# Reading replacements in an antibody Fv against a transcriptional regulator

The target, a transcriptional regulator or one domain of it: MSENRVTAAFEAAREKFDSFATVCGILDISNAYAYHVMKEGEMSLPCALKMEIILEGDITWRELCPRQAAKIDVVKERMTIAL

The starting Fv: VH: EVQLQQSGPELVKPGASVKISCKASGYTFTKSLMNWMKQSPEKSLEWIGEINFKNGEVTDNQKFKAKATLTVDKSSSTAYMQLKSLTSEDSAVYYCARLIHNYWGQGTSVTVSS VL: DIVLTQSPASLAVSLGQRATISCRASESEFLAGMSIRQWYQQKPGQPPKVLIYADKYLASGVPARFSGSGSGTDFSLNIHPVEEDDIAMYFCQQPSIGSVTFGGGTKLEIK

Predicted complex (target, then binder):
């Protein structure tokens, strides 16, 4: 749990905002969703962007949704080649 | 306790350059963004840019790209902003800050006078 | 580029009454829903400080007479009841990845 970047991000945000519930409220997510993404090591792109913002870049959106970031990079590469 | 200590006031002539420092203490900020703001006499706030202490990467507000150069010295936990080719329009208070974390320097007054 | 249109530019309110300050983002409702929107207070001679995170969450030490709300691209700050200590400039702010925008500010005075 504490060894992935999603878990580290929630721990850092909790320290800033004093509670897990407040962090979930700021991110506009349920507690259940938060636990799910910490377990999986992947959150949605919108949630990852919000988390990077509240952590002021200490943990990036790419670290928080690595599978989605990889897909975005593949799409970008294919578009660059076609152009 | 986190503190951002900025360098003192500057009174300079048009065309000169000034380098403002922002020393951070009480926080592990080597992996953190530092933001710079300008507050002009009409009291509006403008974001100048941000710098990442981890890798030195800068994201500028395009308006300030030619005016301001942001750098960091990780060994002294100090961020710098250099303002060049100063004019009276650059007279303002300049802040370094961690915006979301709500840590602000005390501000540095720059006065450009002939 | 996101523009934050803050209104009013100045506001005079009687002690004990309500002050309402509004801010509107120029982006779509979808993008606004992914933003973290904040309110700052700046007293004379001091740097700004955060009052409210993410539309409605009070920063530590901020009295409950401050409140905020947001819907779509609009968000607002309410002060009720207004006290003399509330004389200050107020700014809305919207941080984004690689960009930060401030509203033009509102000067609150007691009439």
């Amino acid at each position: 749990m504490s060894e992935n970047r999603v878990t580290a991000a929630f721990e850092a945000a909790r320290e800033k905002f004093d509670s897990f519930a407040t962090v979930c409220g700021i991110l506009d997510i349920s507690n259940a969703y938060a636990y799910h993404v910490m377990k999986e090591g992947e959150m949605s792109l919108p949630c990852a962007l919000k988390m990077e913002i509240i952590l002021e870049g200490d943990i990036t959106w790419r670290e928080l949704c690595p599978r989605q970031a990889a897909k975005i990079d593949v799409v970008k590469e294919r578009m660059t080649i076609a152009l | 306790e986190v503190q951002l200590q900025q360098s003192g006031p500057e009174l300079v002539k048009p065309g000169a350059s000034v380098k403002i420092s922002c020393k951070a203490s009480g926080y592990t900020f080597t992996k953190s963004l530092m933001n710079w703001m300008k507050q002009s006499p009409e009291k509006s706030l403008e974001w100048i840019g941000e710098i990442n202490f981890k890798n030195g990467e800068v994201t500028d507000n395009q308006k300030f790209k030619a005016k301001a150069t942001l750098t960091v010295d990780k060994s002294s936990s100090t961020a710098y902003m250099q303002l060049k080719s100063l004019t009276s329009e650059d007279s303002a208070v300049y802040y370094c800050a961690r915006l979301i974390h709500n840590y602000w320097g005390q501000g540095t007054s720059v006065t450009v006078s002939s | 580029d996101i523009v934050l249109t803050q209104s009013p530019a100045s506001l005079a309110v009687s002690l004990g009454q309500r002050a309402t300050i509004s801010c509107r983002a120029s982006e779509s409702e979808f993008l606004a829903g992914m933003s973290i929107r904040q309110w700052y207070q700046q007293k004379p001679g001091q740097p700004p400080k955060v009052l409210i995170y993410a539309d409605k969450y009070l920063a530590s030490g901020v009295p409950a007479r401050f409140s905020g709300s947001g819907s779509g691209t609009d968000f607002s700050l309410n002060i009720h009841p207004v006290e003399e200590d509330d004389i200050a400039m107020y700014f809305c702010q919207q941080p984004s990845i690689g960009s930060v925008t401030f509203g033009g500010g509102t000067k609150l005075e007691i009439k």

The site combines helical residues, including Lys16, Ile26, Pro46, Leu49, Lys50, Ile53 and Ile54, with the loop residues Phe17, Glu56, Gly57 and Asp58. Binder residues carry VH or VL, numbered sequentially along each chain; unlabelled residues are the target's.

Every structure and binding effect here is computed, not measured. Each mutant is made from, and compared with, the best design so far, called the template.

## VL p.Tyr53Ala

Q: Where does this mutant stand against the template in predicted binding?

A: Far behind. Framework residue VL Tyr53 hydrogen-bonds to Lys16 and rests against Phe17. With alanine, no reliable pose emerges, probably because a methyl group can replace neither ring nor hydroxyl.

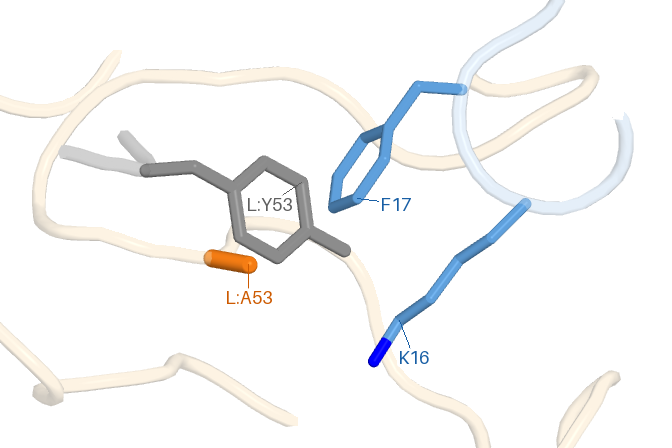
VL p.Tyr53Ala near Lys16 and Phe17, with the old side chain gray, the new one orange and target residues blue. Each close-up shows one of several predicted models, with close polar atoms joined by dashes; only those that persist from model to model count as bonds in the text.

## VH p.Ile100Lys and VL p.Met34Tyr

Q: Is this pair predicted to be beneficial, detrimental or neutral?

A: Strongly detrimental. In CDR-H3, VH Ile100 packs against Ile54 and Glu56, while its backbone hydrogen-bonds to Lys16 and Glu56. VL Met34, in CDR-L1, touches Pro46. The mutant's placement is uncertain; a charge beside Ile54 or a bulky ring beside Pro46 could be responsible.

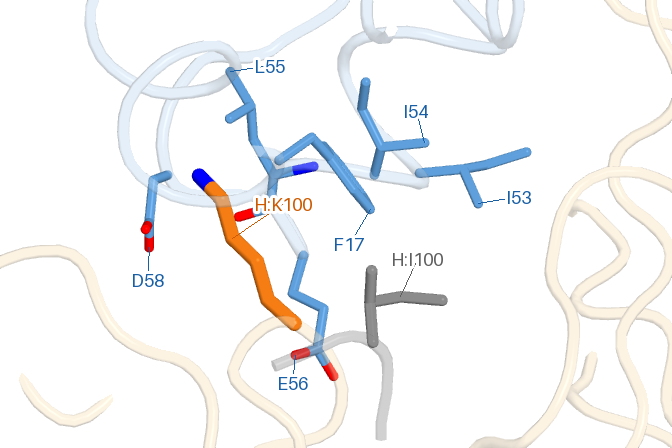
VH p.Ile100Lys overlaid on the template's pose, near Phe17, Ile54 and Glu56.

## VH p.Leu99Asn

Q: Can I order this without expecting weaker binding?

A: No, predicted binding drops sharply, with no dependable pose. VH Leu99 contacts Glu56 only through a backbone hydrogen bond, which asparagine could also make, so the contacts leave this unexplained.

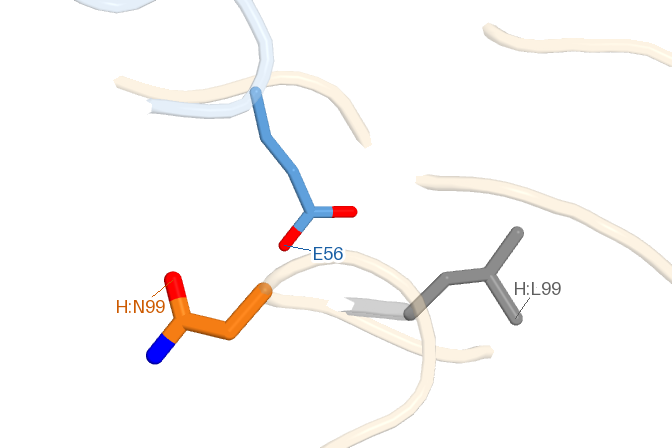
VH p.Leu99Asn overlaid on the template's pose, near Glu56.

## VH p.Lys31Asp and VH p.Leu33Tyr

Q: How does predicted binding compare with the template's?

A: It falls far behind, and the complex is unresolved. In CDR-H1, VH Lys31 grazes Gly57 and Asp58, and VH Leu33 lies against Glu56 and Gly57. Aspartate may repel this acidic loop, or tyrosine may crowd it.

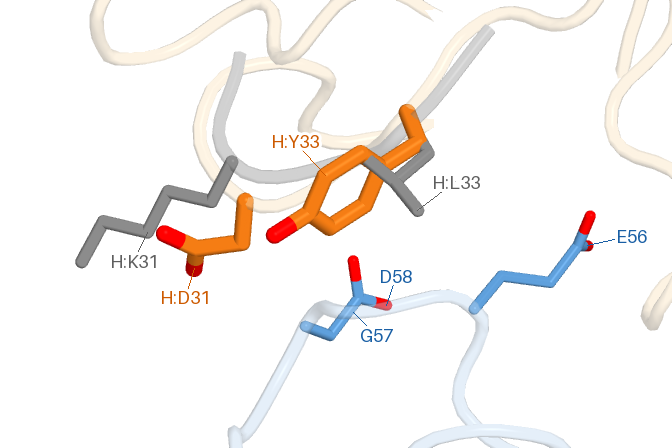
VH p.Lys31Asp and VH p.Leu33Tyr overlaid on the template's pose, near Glu56, Gly57 and Asp58.

## VH p.Ile100Tyr and VL p.Tyr53Phe

Q: Which label fits the prediction: beneficial, detrimental or neutral?

A: Detrimental. VH Tyr100 keeps isoleucine's contacts and adds Ile53, and VL Met34 gains Lys50. However, VL Phe53 retains only Phe17, lacking the hydroxyl that bonded to Lys16, and VH His101 loses its backbone bond to Glu56. The extra packing apparently fails to repay the lost hydrogen bonds.

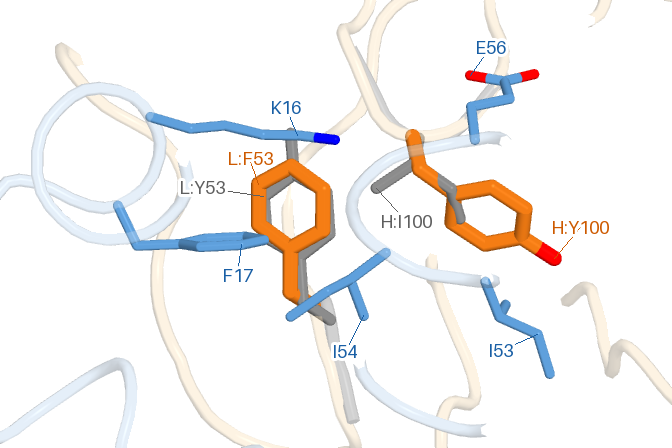
VH p.Ile100Tyr and VL p.Tyr53Phe near Lys16, Phe17, Ile53, Ile54 and Glu56.

## VH p.Arg98Glu

Q: Can I make this replacement without risking predicted binding?

A: No, a steep loss is expected. VH Arg98, in CDR-H3, forms salt bridges with Glu56 and Asp58. Glutamate yields no trustworthy pose, plausibly because it removes both bridges and puts an acid beside two others.

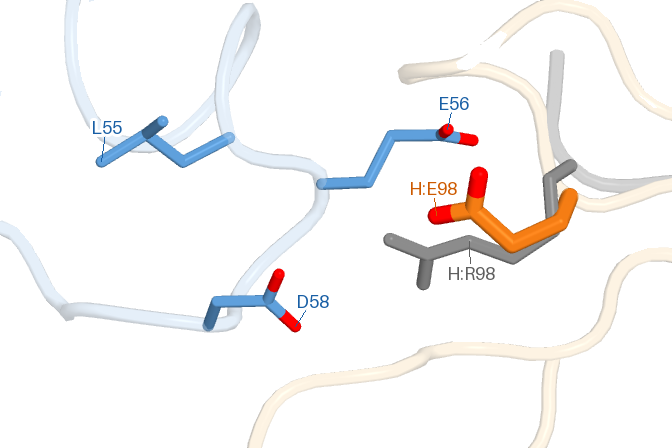
VH p.Arg98Glu overlaid on the template's pose, near Leu55, Glu56 and Asp58.

## VH p.Ile100Pro

Q: Where does this mutant's predicted binding stand?

A: Behind the template's, without a settled pose. Proline lacks an amide hydrogen and constrains the loop, which may disturb the backbone bonds of VH Ile100 and its fit against Ile54.

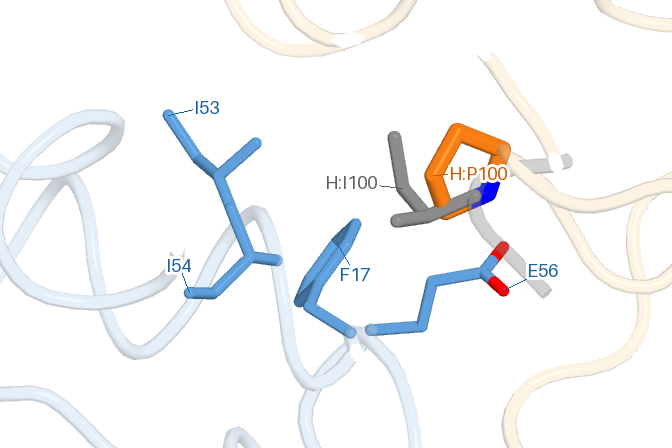
VH p.Ile100Pro overlaid on the template's pose, near Phe17, Ile53, Ile54 and Glu56.

## VH p.Ile100Leu and VL p.Ser35Gln

Q: Beneficial, detrimental or neutral, as modelled?

A: Strongly detrimental, with no reliable placement. Leucine keeps the hydrophobicity of VH Ile100 but moves its branch point, so shape may matter beside Ile54. Alternatively, glutamine may fit poorly where VL Ser35 only brushes Lys50.

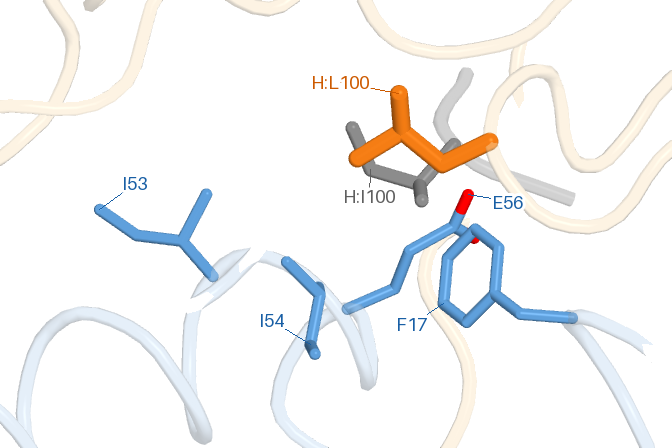
VH p.Ile100Leu near Phe17, Ile53, Ile54 and Glu56.

## VH p.Arg98Leu and VL p.Ser96Ala

Q: Can I order this pair and expect binding to hold?

A: No, predicted binding falls heavily and the pose is uncertain. Leucine cannot make the salt bridges of VH Arg98, while VL Ser96, in CDR-L3, has only marginal contact with Ile53. The lost charge is the likelier cause, though it is not isolated.

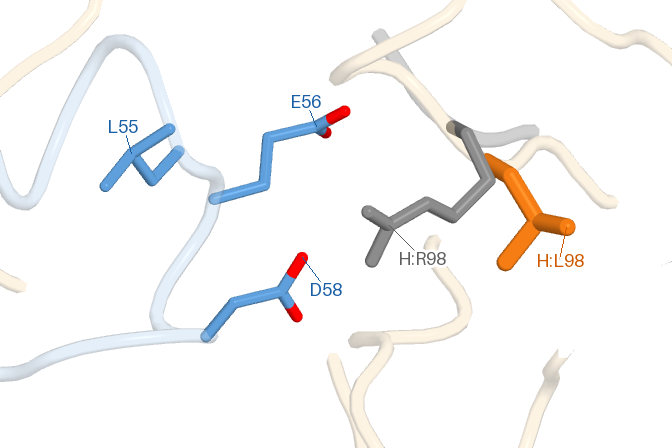
VH p.Arg98Leu overlaid on the template's pose, near Leu55, Glu56 and Asp58.

## VH p.Ser32Asp and VH p.Asn102Arg

Q: Where does the prediction place this mutant?

A: Behind the template. VH Ser32 hydrogen-bonds to Asp58, whereas aspartate, perhaps repelled, makes no lasting contact. VH Arg102 bridges to Glu56, where asparagine had no stable partner, but the pose shifts. VL Met34 gains Leu49, yet VH Leu33 loses Gly57, VH Asn35 its bond to Glu56, and VH Arg98 its packing on Glu56.

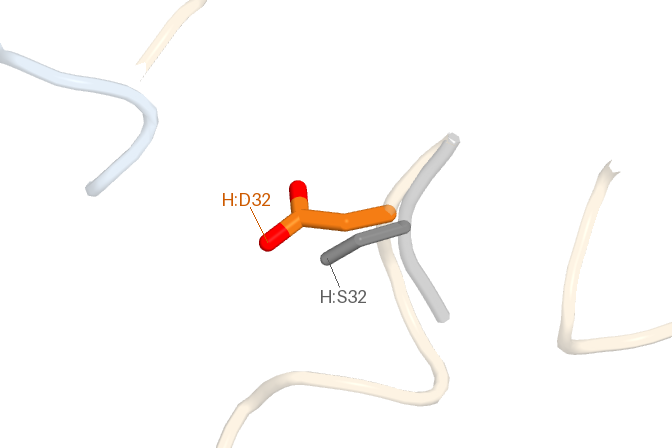
VH p.Ser32Asp with the old binder overlaid on the new pose and no target residue close enough to draw.

## VH p.His101Asn and VL p.Ile97Val

Q: Is the computed effect beneficial, detrimental or neutral?

A: Strongly detrimental, leaving no convincing pose. VH His101 packs against Leu55 and Glu56 and bonds to Glu56 through both backbone and side chain. VL Ile97, in CDR-L3, covers Glu52 and Ile53. Both replacements are smaller, so either might leave a gap.

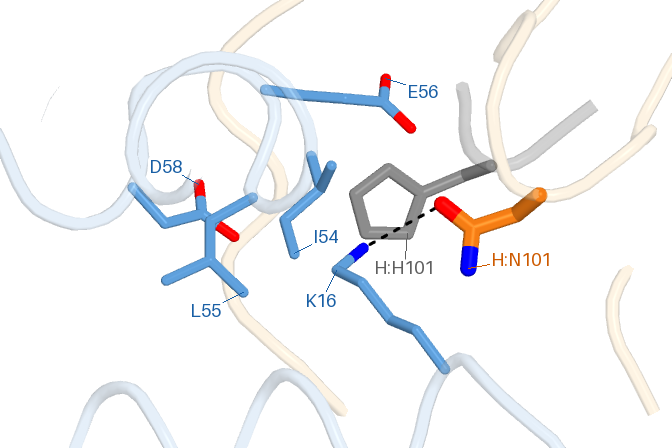
VH p.His101Asn near Lys16, Ile54, Leu55, Glu56 and Asp58.

## VH p.Leu33Asn and VL p.Tyr53Leu

Q: Can I use this pair without a predicted loss?

A: No, the expected loss is large, and the pose is undetermined. Asparagine replaces the nonpolar surface of VH Leu33 against Glu56 and Gly57. Leucine removes the ring and hydroxyl that VL Tyr53 offers Phe17 and Lys16. Either could be costly.

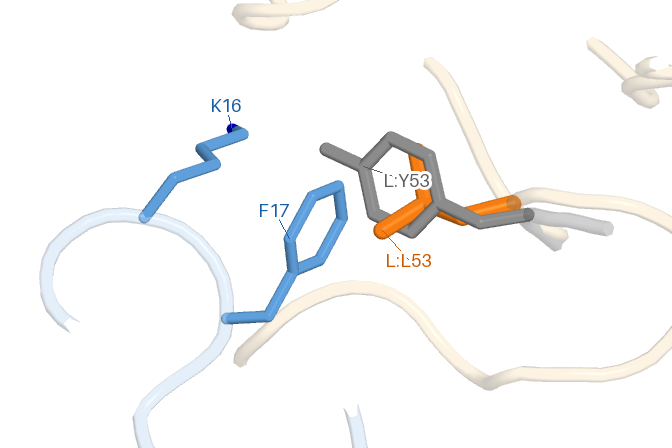
VL p.Tyr53Leu overlaid on the template's pose, near Lys16 and Phe17.

## VH p.Leu99His and VL p.Gly33Ser

Q: How does this mutant rank in predicted binding?

A: Ahead, so it becomes the template. Both positions keep their backbone bonds, VH His99 to Glu56 and VL Ser33 to Lys50. VH His101 gains packing on Lys16, while VH Ile100 loses its backbone bond there. This exchange does not clearly explain the gain, and neither replacement can be credited alone.

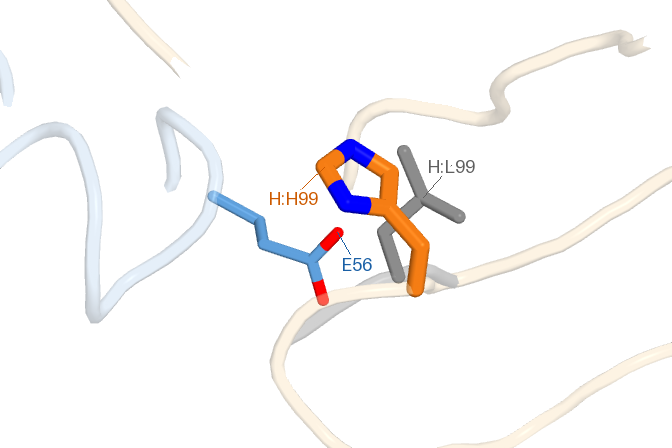
VH p.Leu99His near Glu56.

## VH p.Arg98Asn and VL p.Ile97Met

Q: Would the prediction call this beneficial, detrimental or neutral?

A: Strongly detrimental, with no secure pose. In this template, VH Arg98 packs against Glu56 and bridges to Asp58, while VL Ile97 covers Leu49, Glu52 and Ile53. Asparagine removes the charge, and flexible methionine may fit the helix less snugly.

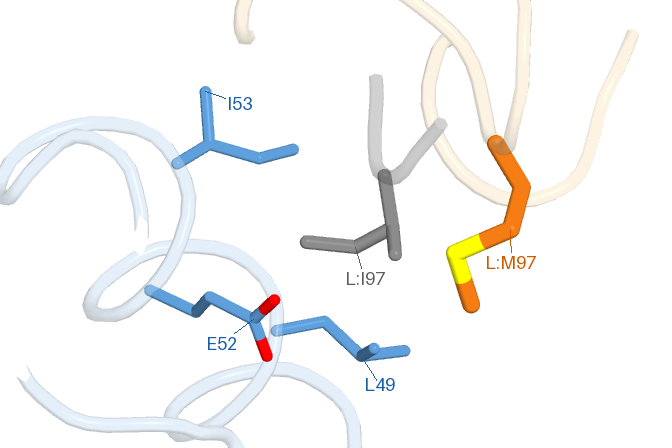
VL p.Ile97Met near Leu49, Glu52 and Ile53.

## VL p.Met34Leu and VL p.Pro95Lys

Q: Can I order these without expecting to lose binding?

A: Yes, predicted binding improves, and both join the template. VL Leu34 keeps methionine's contact with Pro46 and adds Leu49. VL Lys95 packs against Ile53 as proline did, and VH Ile100 gains Phe17. Broader hydrophobic contact plausibly helps, though the replacements are not tested separately.

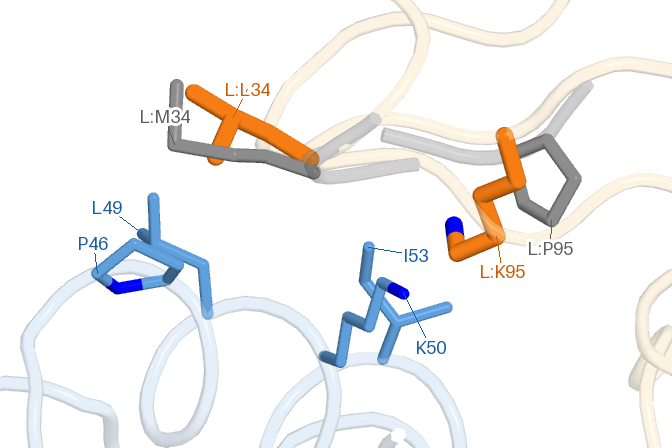
VL p.Met34Leu and VL p.Pro95Lys near Pro46, Leu49, Lys50 and Ile53.

## VH p.Phe53Pro

Q: Where does this stand relative to the template in predicted binding?

A: Ahead, and it is carried forward. Neither residue at this CDR-H2 position holds a target contact. However, neighboring VH Lys54 gains a salt bridge to Asp58 and a hydrogen bond to its backbone. VH Lys31 now packs against Asp58, although VH Ser32 loses its bond there. Proline may reshape the loop to present VH Lys54.

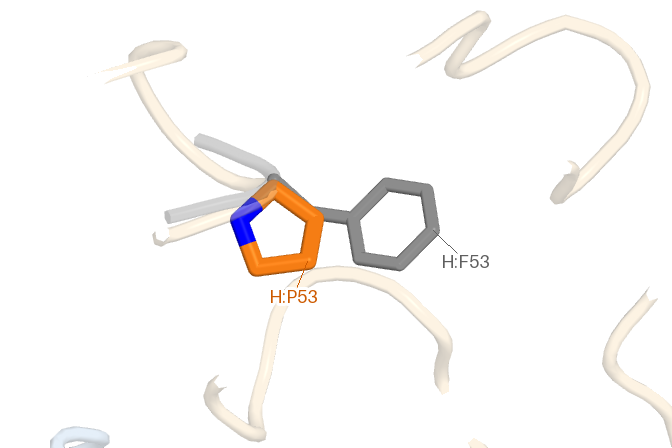
VH p.Phe53Pro, with no target residue close enough to draw.

## VH p.Ser32Phe and VL p.Lys95Trp

Q: Which describes the modelled effect: beneficial, detrimental or neutral?

A: Detrimental. VH Phe32 trades serine's hydrogen bond, now to Glu56, for packing against Glu56 and Asp58. VL Trp95 touches Ile53 as lysine did. VH Lys54 loses both links to Asp58, and VH Ile100 loses Ile53, suggesting that added bulk displaces useful neighbors.

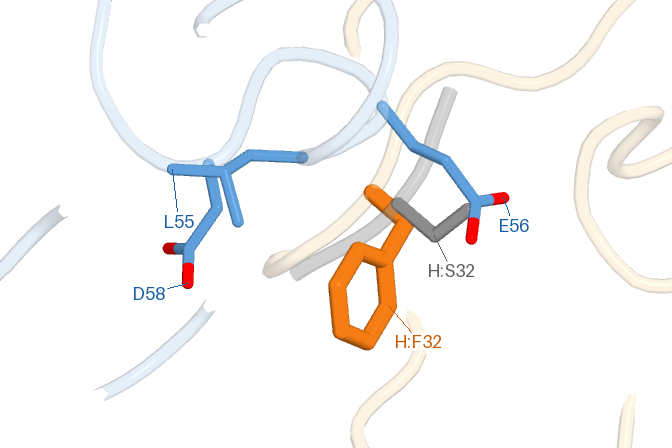
VH p.Ser32Phe near Leu55, Glu56 and Asp58.

## What the target wants

The best design carries VH p.Phe53Pro and p.Leu99His with VL p.Gly33Ser, p.Met34Leu and p.Pro95Lys. Its predicted binding is far better than the starting Fv's, and its interface is confidently modelled.

Its sequence: VH: EVQLQQSGPELVKPGASVKISCKASGYTFTKSLMNWMKQSPEKSLEWIGEINPKNGEVTDNQKFKAKATLTVDKSSSTAYMQLKSLTSEDSAVYYCARHIHNYWGQGTSVTVSS VL: DIVLTQSPASLAVSLGQRATISCRASESEFLASLSIRQWYQQKPGQPPKVLIYADKYLASGVPARFSGSGSGTDFSLNIHPVEEDDIAMYFCQQKSIGSVTFGGGTKLEIK

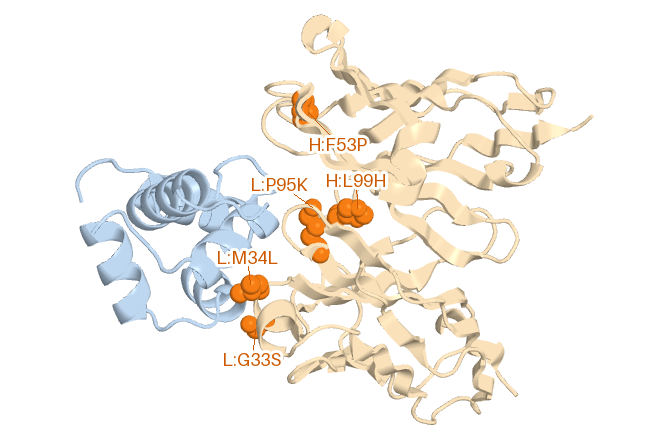
The final complex, target pale blue and binder pale orange, with side chains that differ from the start as orange spheres.

At Glu56 and Asp58, the predictions favor positive charges and hydrogen-bond donors. VH Arg98 bridges to Glu56 despite lying near Lys16, VH Lys31 and VH Lys54 bridge to Asp58, and small VH Ser32 bonds to Glu56. VH Leu33 packs alongside, and VH Pro53 appears to help indirectly.

On the hydrophobic surface, they favor aliphatic side chains: VH Ile100 against Phe17, Ile53 and Ile54, VL Leu34 against Pro46 and Leu49, and VL Ile36 and VL Ile97 around Ile53. Rings complete the interface, with VL Tyr53 on Phe17 and Ile26, VL Tyr57 on Thr22, Gly25 and Ile26, and VH His101 on Lys16.

They disfavor acids facing the acidic loop, aromatic bulk at VH 32 or VH 33, and replacing VH Arg98, VH Ile100 or VL Tyr53. Warnings drawn only from paired replacements remain tentative.